# Tuning a minibinder against a glutaredoxin domain-containing protein

The target is a glutaredoxin domain-containing protein from unclassified candidate division KSB1.

Target sequence: MTKNNSSILILRTRNCRKSNLIIRFLENYNIPHEVKSLETDPDAQKIAARLNILSSPGIVVNGQAVNPYELIENCQIKNPAETKQLLQNSLEEDE

Starting binder sequence: SPSDITAEEALEALRRMRREGVIERFQAPFYHNAMFRVILPKGEGELWILFDDDGKMISWFLDEPSFFSKYFDLFLEFVRRVRRQ

Co-folded model of the target and the binder:
């Protein structure tokens, strides 16, 4: 583990293309993240309820919801460089 | 079977449930992979209904004590009423 322990959590349902897109992006850029199932994981369900996340994917960065439609347009990452910087700023030393 | 319920049927069922006072209110975003958030009356909690990319219901959960699973049964009853039109 590095001191850059900012958390990225993806809450997903099965058969969700937007979720696959975000997870693939994070993997391609080697950005650490967790994935939890909204269908089967009570922790994911509690987080969605607390943050009022009403769609898959739920994108949670340092405990705060990120609007996936600011990142995704027409089933593609809208601006990859901007998205990487937004998510990398969340990898700074915080909880 | 709950797996065949569409988001459109669910939305109409929830509208009827609200009109009849069975639920307090709901949030139903426009997306096919959406989750509908249903506020149960008198602080009894919330029912969440989950849909896939094709707008088919795939799951549900309660954000409060399990004794309130009857609201999912009521939801299914209202879906059946919607389908009979």
């Amino acid at each position: 583990m590095t001191k850059n322990n900012s958390s990225i959590l993806i809450l997903r349902t099965r058969n969700c293309r937007k979720s696959n897109l975000i997870i693939r992006f994070l993997e391609n850029y080697n950005i650490p993240h967790e994935v939890k199932s909204l269908e089967t994981d009570p922790d994911a369900q509690k987080i969605a309820a607390r943050l009022n996340i009403l769609s898959s994917p739920g994108i949670v960065v340092n405990g705060q919801a990120v609007n996936p439609y600011e990142l995704i347009e027409n089933c593609q990452i809208k601006n990859p460089a901007e998205t990487k910087q937004l998510l990398q700023n969340s990898l700074e030393e915080d909880e | 079977s709950p797996s065949d319920i569409t988001a459109e049927e669910a939305l109409e069922a929830l509208r009827r449930m609200r009109r009849e006072g069975v639920i307090e209110r709901f949030q139903a975003p426009f997306y096919h992979n959406a989750m509908f958030r249903v506020i149960l009356p008198k602080g009894e909690g919330e029912l969440w209904i989950l849909f896939d990319d094709d707008g088919k219901m795939i799951s549900w959960f309660l954000d409060e004590p399990s004794f309130f699973s009857k609201y999912f049964d009521l939801f299914l009853e209202f879906v059946r009423r919607v389908r009979r039109q």

All structures and binding effects described here are computed, not measured.

## 1. N33A

The binder's loop residue N33 touches the target's C16 and S56, hydrogen-bonds to K18 and makes a backbone hydrogen bond with S56. Alanine here is predicted to diminish binding, so the starting design remains the incumbent, the best so far. The variant has no reliable placement on the target. Losing the amide probably removes a polar anchor for this loop.

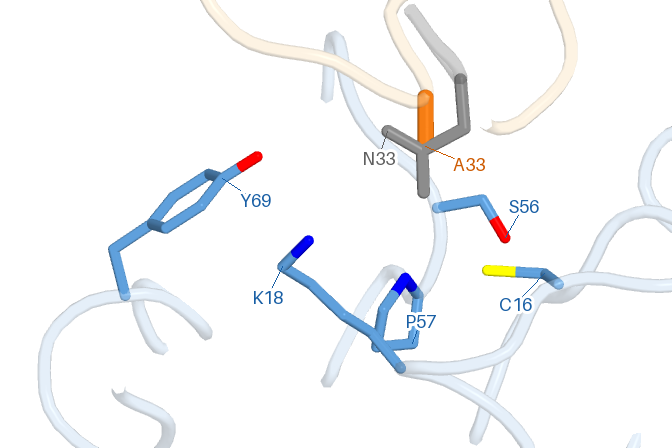
N33A near the target's C16, K18 and S56, with the old side chain gray, the new one orange and target residues blue. In every panel, a dashed line is a polar contact in that particular model; the text counts only contacts that most of the models share.

## 2. Q27R/D53R

Q27, on the binder's first strand, rests against the target's L54. The binder's loop residue D53 touches C16 and engages R17 through a salt bridge and a hydrogen bond to its backbone. Predicted binding is much weaker, and the incumbent stays. No dependable complex emerges. Putting a positive charge where an acid faced R17 plausibly causes repulsion, although Q27R may contribute too.

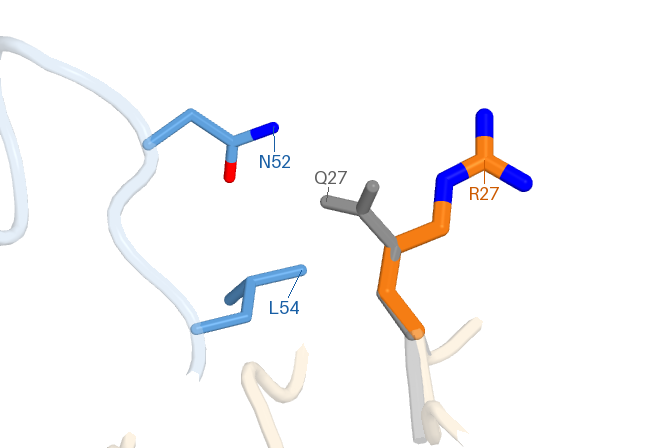
Q27R beside the target's N52 and L54.

## 3. A34T/M35F

The binder's loop residue A34 only grazes the target's L54 and S55. M35, on the second strand, nestles among the target's L38, I53, L54 and S55, sharing a backbone hydrogen bond with L54. The pair is predicted to diminish binding sharply and is dropped. The variant's position is uncertain. A rigid ring may fit poorly where flexible methionine lay, but threonine's branching could also disturb the loop.

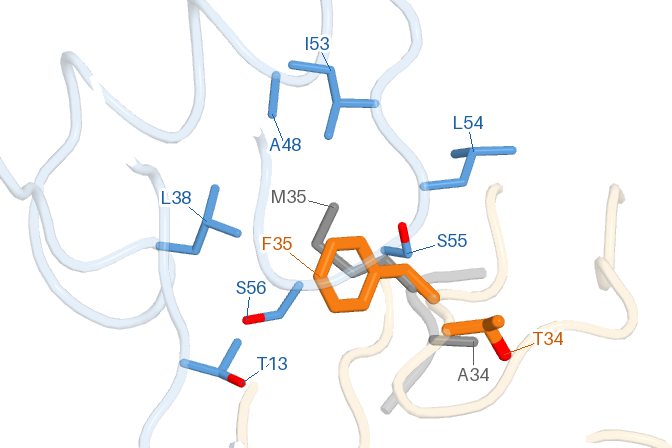
M35F and A34T near the target's L38, I53, L54 and S55.

## 4. M35E/W48Y

This step pairs a substitution at M35 with one at the binder's W48, which covers the target's A48, A49 and L54 from the third strand. Predicted binding is far weaker, leaving the incumbent in place. The model finds no convincing arrangement. Glutamate would bring charge into largely nonpolar surroundings, while tyrosine offers less hydrophobic surface than tryptophan; either could be costly.

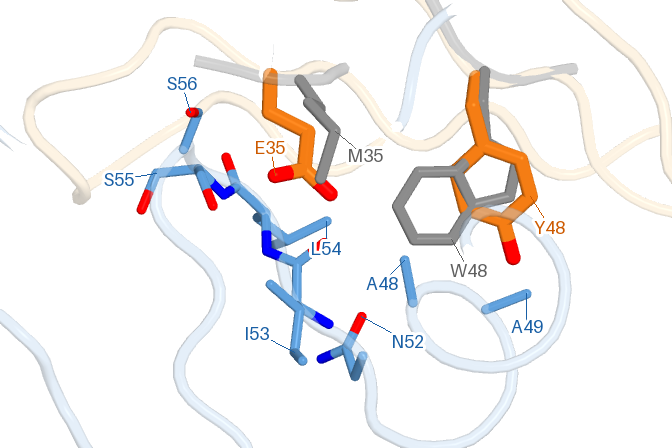
M35E and W48Y by the target's A48, A49, I53 and L54.

## 5. D52A/I58M

The binder's D52, on the third strand, just brushes the target's R14. I58, on the fourth, lies against T13, R14 and E39. These substitutions are predicted to diminish binding and are not kept.

A52 has no lasting contact, and M58 retains only E39. Nearby, the binder's L50 trades the target's L38 for T13, S59 loses E39, and W60 and L62 replace F61 against Q45. Methionine may fill this spot less well than compact isoleucine, though the lost aspartate could also matter.

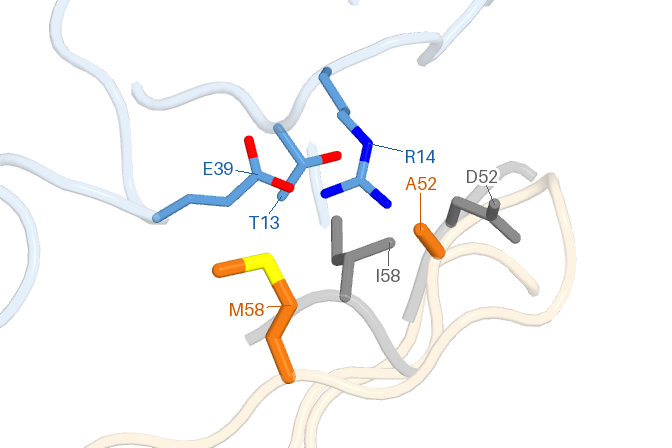
I58M and D52A with the target's T13, R14 and E39.

## 6. M35K/F61E

Along with M35, set against the target's L38 and I53 to S55, this step alters the binder's F61, a fourth-strand residue touching Q45. Predicted binding is much weaker, and the starting design holds. The variant cannot be docked with confidence. Both substitutions turn a hydrophobic side chain into a charged one, which is likely expensive wherever the interface excludes water.

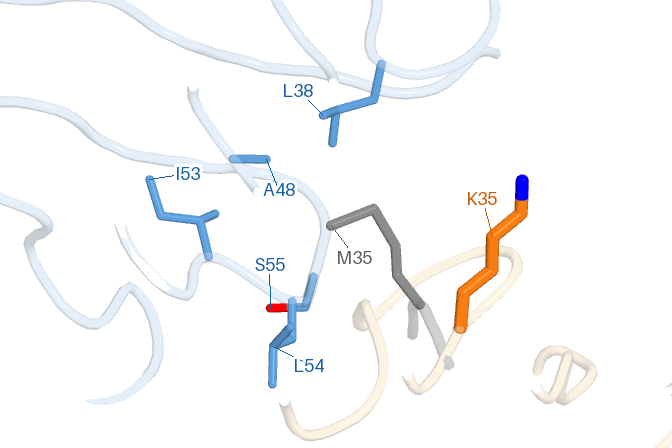
M35K among the target's L38, I53, L54 and S55.

## 7. Q27S/N33A

The binder's Q27 borders the target's L54, while N33 reaches C16, K18 and S56. Shortening both is predicted to diminish binding severely, so the incumbent is unchanged. No well-defined complex results. The predicted loss exceeds that of N33A alone, suggesting that serine is too short to supply what glutamine offers near L54.

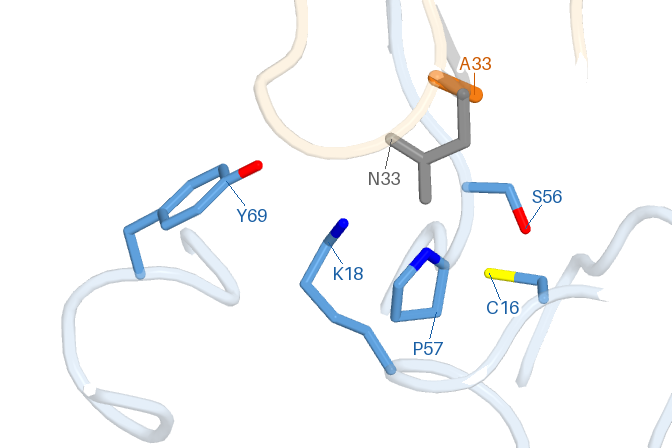
N33A beside the target's C16, K18 and S56.

## 8. D53N/F61H

The binder's D53 meets the target's C16 and pairs with R17, and F61 leans on Q45. With asparagine and histidine in their places, predicted binding is far weaker and the variant is discarded. Its placement is unresolved. Asparagine keeps aspartate's shape but lacks the charge that complements R17, a plausible cost that cannot be separated from that of the smaller, more polar ring at 61.

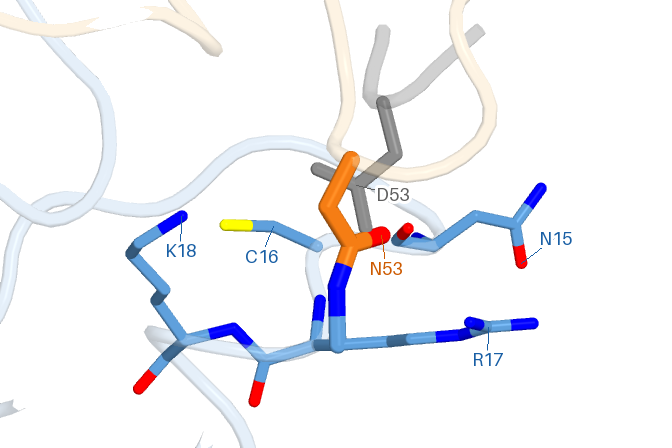
D53N alongside the target's N15, C16, R17 and K18.

## 9. R37H/F61M

R37, on the binder's second strand, hydrogen-bonds to the target's N52 and lies along L54; F61 touches Q45. This combination is predicted to diminish binding greatly, and the incumbent stands. The model settles on no trustworthy orientation. Histidine probably lacks the reach to serve both of arginine's partners, though the loss of the F61 ring may share responsibility.

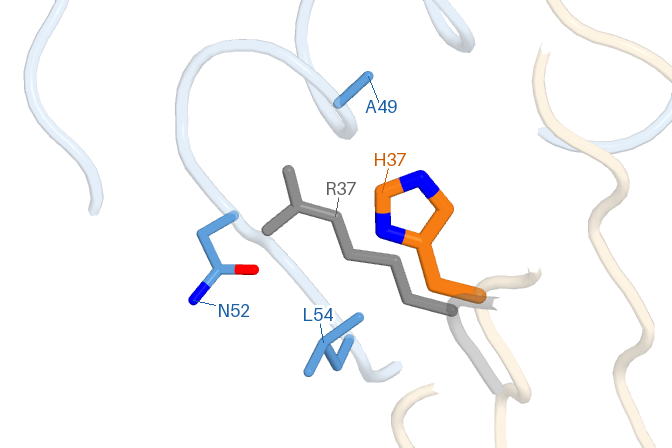
R37H near the target's A49, N52 and L54.

## 10. P29S/F67D

P29, on the binder's first strand, touches the target's L54, whereas the loop residue F67 has no persistent target contact. The pair is predicted to boost binding and becomes the new incumbent.

S29 still touches L54, and D67 stays out of the interface. The binder's Q27 exchanges its L54 contact for a hydrogen bond to N52, and H32 now meets K18 and Y69. Meanwhile, N33 loses its backbone bond with S56, and M35 leaves L38. Removing proline's constraint may let the strand and following loop settle differently, but an indirect effect of D67 remains possible.

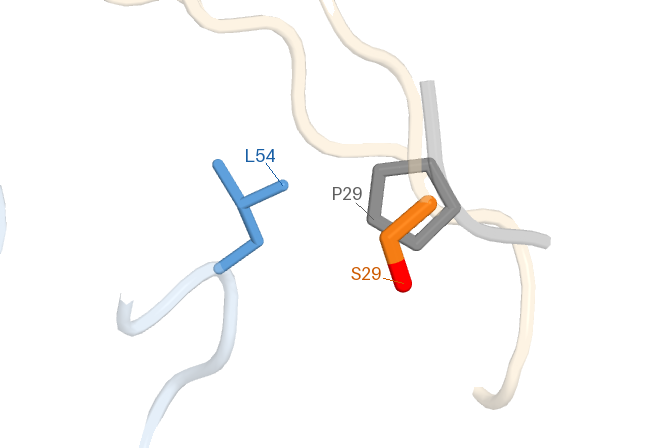
P29S next to the target's L54.

## 11. M35F/W48L

In the new incumbent, the binder's M35 touches the target's L54 and S55, and W48 spans A48, A49 and L54. Predicted binding is much weaker with these substitutions, so neither is retained. The variant lacks a credible docking position. Both replacements are hydrophobic, which suggests that shape matters too: leucine covers less than tryptophan, and phenylalanine is stiffer than methionine.

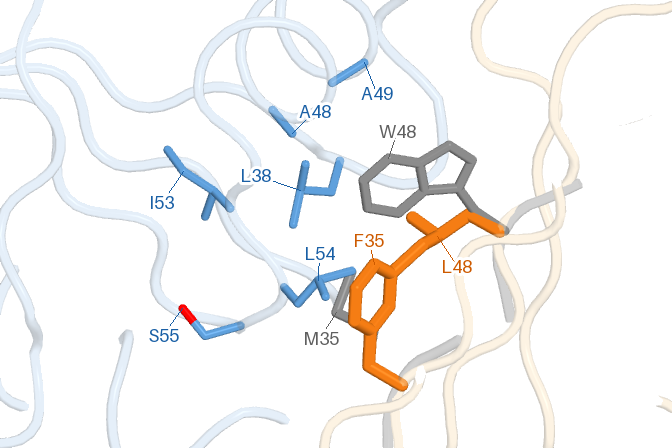
W48L and M35F around the target's A48, A49, L54 and S55.

## 12. H32D/M57L

The binder's loop residue H32 sits against the target's K18 and Y69. M57, on the fourth strand, has no regular partner on the target. Predicted binding is stronger, and this variant takes over as incumbent.

D32 touches and hydrogen-bonds to S55 and Y69, while L57 remains uninvolved. A carboxylate seems well suited to these two hydroxyl-bearing residues, especially with positive K18 nearby. That makes H32D the likelier contributor, although M57L could act through the binder's fold.

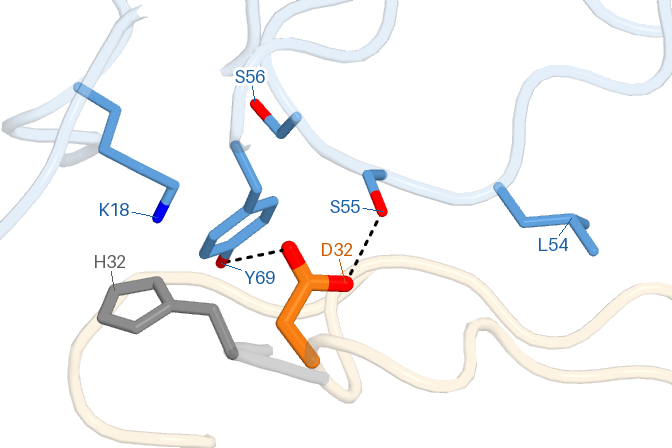
H32D among the target's K18, S55 and Y69.

## 13. R16E

R16 lies in the binder's first helix and makes no sustained contact with the target. Reversing its charge leaves predicted binding essentially unchanged, and the incumbent keeps its arginine. E16 likewise has no partner, so the position is probably too remote to matter much.

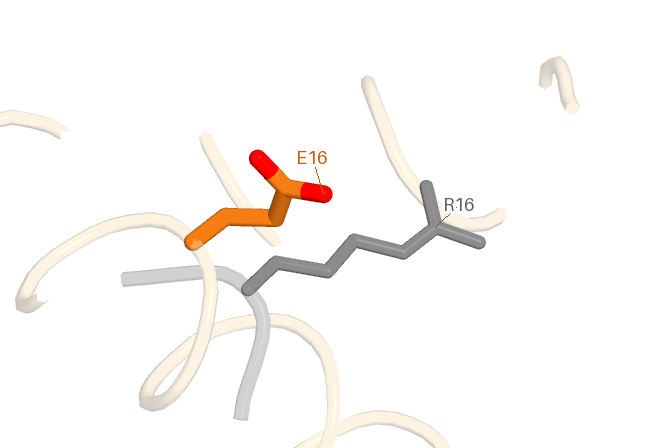
R16E, with no target residue close enough to draw.

## 14. D53E/F61Q

By now the binder's D53 touches the target's N15 and C16, shares a backbone hydrogen bond with N15 and hydrogen-bonds to the backbone of R17. F61 still meets Q45. The substitutions are predicted to diminish binding substantially and are set aside.

E53 touches C16 and R17, keeps the bond to R17's backbone and adds a salt bridge, but gives up N15. Q61 loses Q45. The whole binder shifts, drawing I58 off the target's R14 and bringing the binder's K56 close to that like charge. The longer acid, the missing ring or both may upset the fit more than a salt bridge can repay.

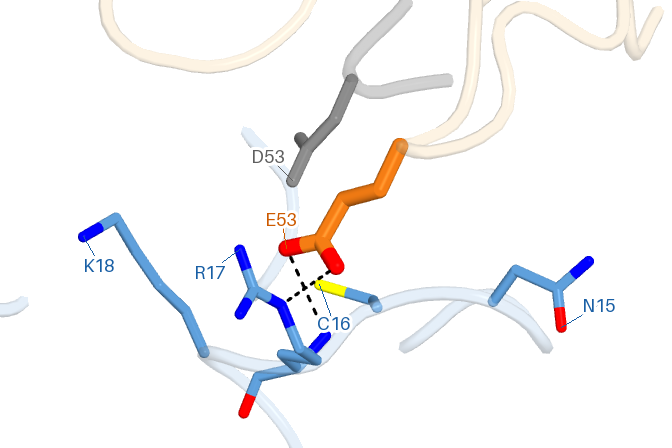
D53E by the target's N15, C16 and R17.

## 15. D53N/D54Q

The binder's D53 holds the target's N15 to R17 segment, and its loop neighbor D54 hydrogen-bonds to N15. When both become amides, predicted binding is far weaker, so the incumbent remains. No secure placement is found. Neutralizing the loop probably removes its attraction to a region bearing the target's R14, R17 and K18.

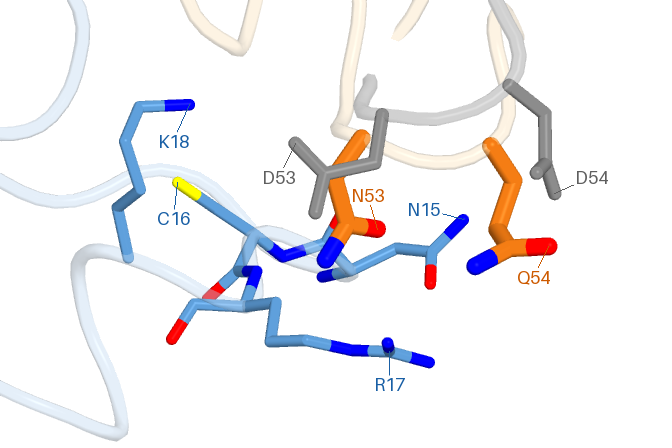
D53N and D54Q facing the target's N15, C16, R17 and K18.

## 16. Y31N/D52L

The binder's loop residue Y31 rests on the target's Y69, and D52 now touches and hydrogen-bonds to N15. This step is predicted to diminish binding and is not carried forward.

N31 still reaches Y69, but L52 only skims T13 and R14. The binder's D53 also loses C16 and its backbone bond with N15, and I58 loses R14. Leucine cannot replace aspartate's side-chain hydrogen bonding, which may loosen the neighboring loop; the smaller residue at 31 could add to the cost.

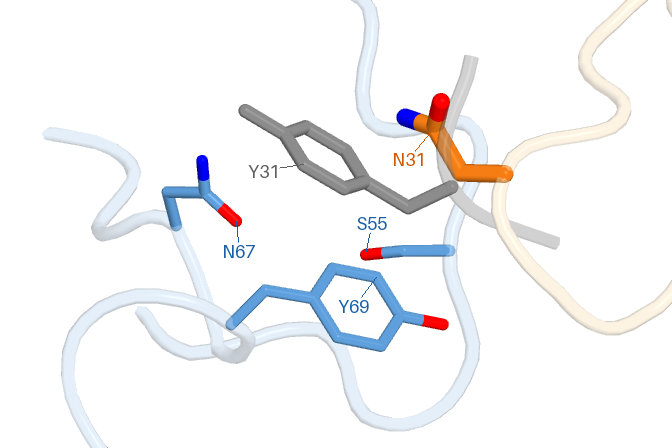
Y31N near the target's S55, N67 and Y69.

## 17. L50A

L50, on the binder's third strand, touches the target's L38. Trimming it to alanine is predicted to boost binding, and the variant becomes the incumbent. A50 makes only glancing contact with T13, so its own contacts do not explain the gain. Less bulk may let the surrounding sheet sit more comfortably against the target.

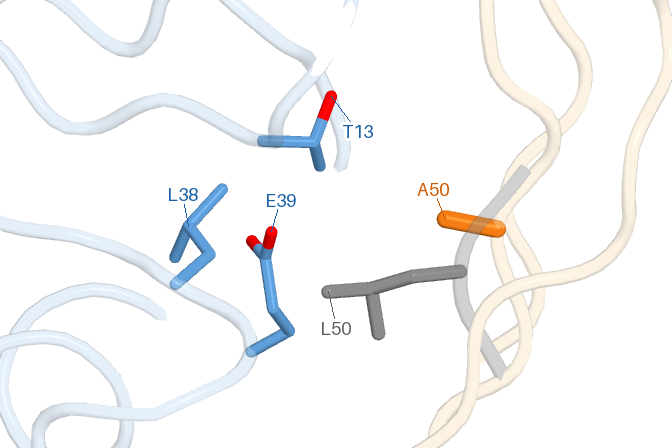
L50A with the target's T13, L38 and E39.

## 18. I58K

The binder's I58 lies against the target's T13, R14 and E39. With lysine there, predicted binding is weaker, and the incumbent stays. K58 retains only E39 and puts a positive charge near R14, while the binder's W60 picks up T13. Repulsion probably contributes, but uncharged methionine lost the same two contacts in step 5, suggesting that isoleucine's branched shape also counts.

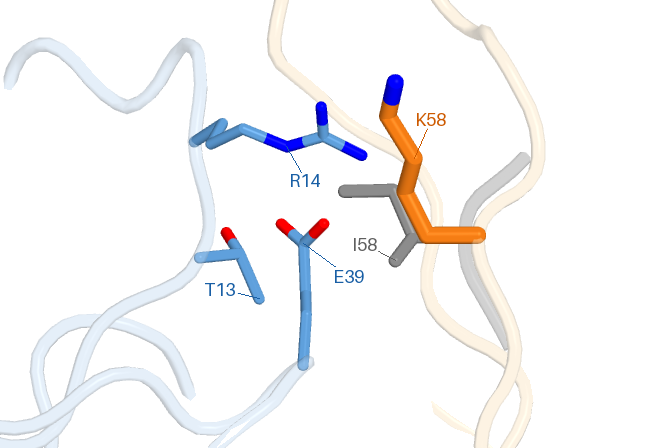
I58K beside the target's T13, R14 and E39.

## The resulting design

The best design comes from step 17 and carries P29S/H32D/L50A/M57L/F67D. Its predicted binding is far stronger than that of the starting design, and its interface is modelled with confidence.

Final binder sequence: SPSDITAEEALEALRRMRREGVIERFQASFYDNAMFRVILPKGEGELWIAFDDDGKLISWFLDEPSDFSKYFDLFLEFVRRVRRQ

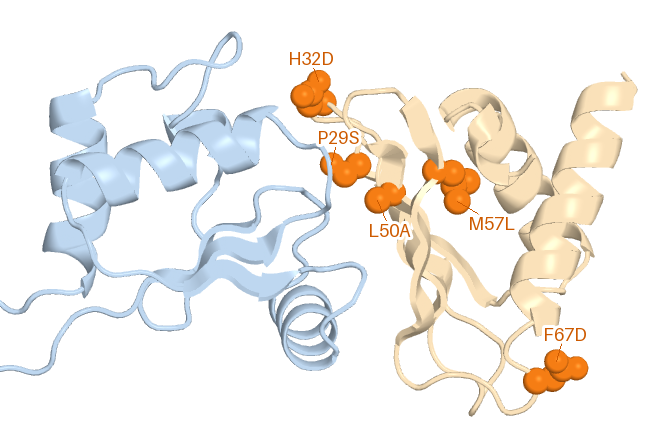
The whole final complex, with the target pale blue, the binder pale orange and side chains that differ from the start as orange spheres.

## What this target wants from a binder

The predictions favor close nonpolar packing around the target's L54, edged by hydrogen bonds. The binder's flexible M35 touches L54 and S55, and the broad W48 ring covers A48, A49 and L54. Long R37 lies along A49 and L54, bonding to the A49 backbone and to N52, which Q27 also engages. Small, polar S29 bonds to the L54 backbone.

Near the target's basic R14 to K18 stretch, the predictions favor short acids. The binder's D52, D53 and D54 all hydrogen-bond to N15, and D53 also reaches C16 and the R17 backbone. D32 forms a salt bridge with K18 in the final model, while Y31 rests on Y69. N33 matters in the starting design, though it is no longer among the final contacts.

Across the rest of the sheet, the predictions favor a small residue at binder position 50 and a branched hydrophobe at 58, against the target's T13, R14 and E39. The binder's W60 covers L38, E39 and Q45, and L62 meets Q45 and K46.

The changes to avoid are positive charge facing the target's R14 or R17, neutralizing or lengthening the binder's D53, charge or a rigid ring at 35, and shrinking R37 or W48. Every variant replacing F61 also has much weaker predicted binding, although that residue is not a final contact. Apart from the lysine facing R14, these cautions rest on paired substitutions, so they identify risks without proving individual causes.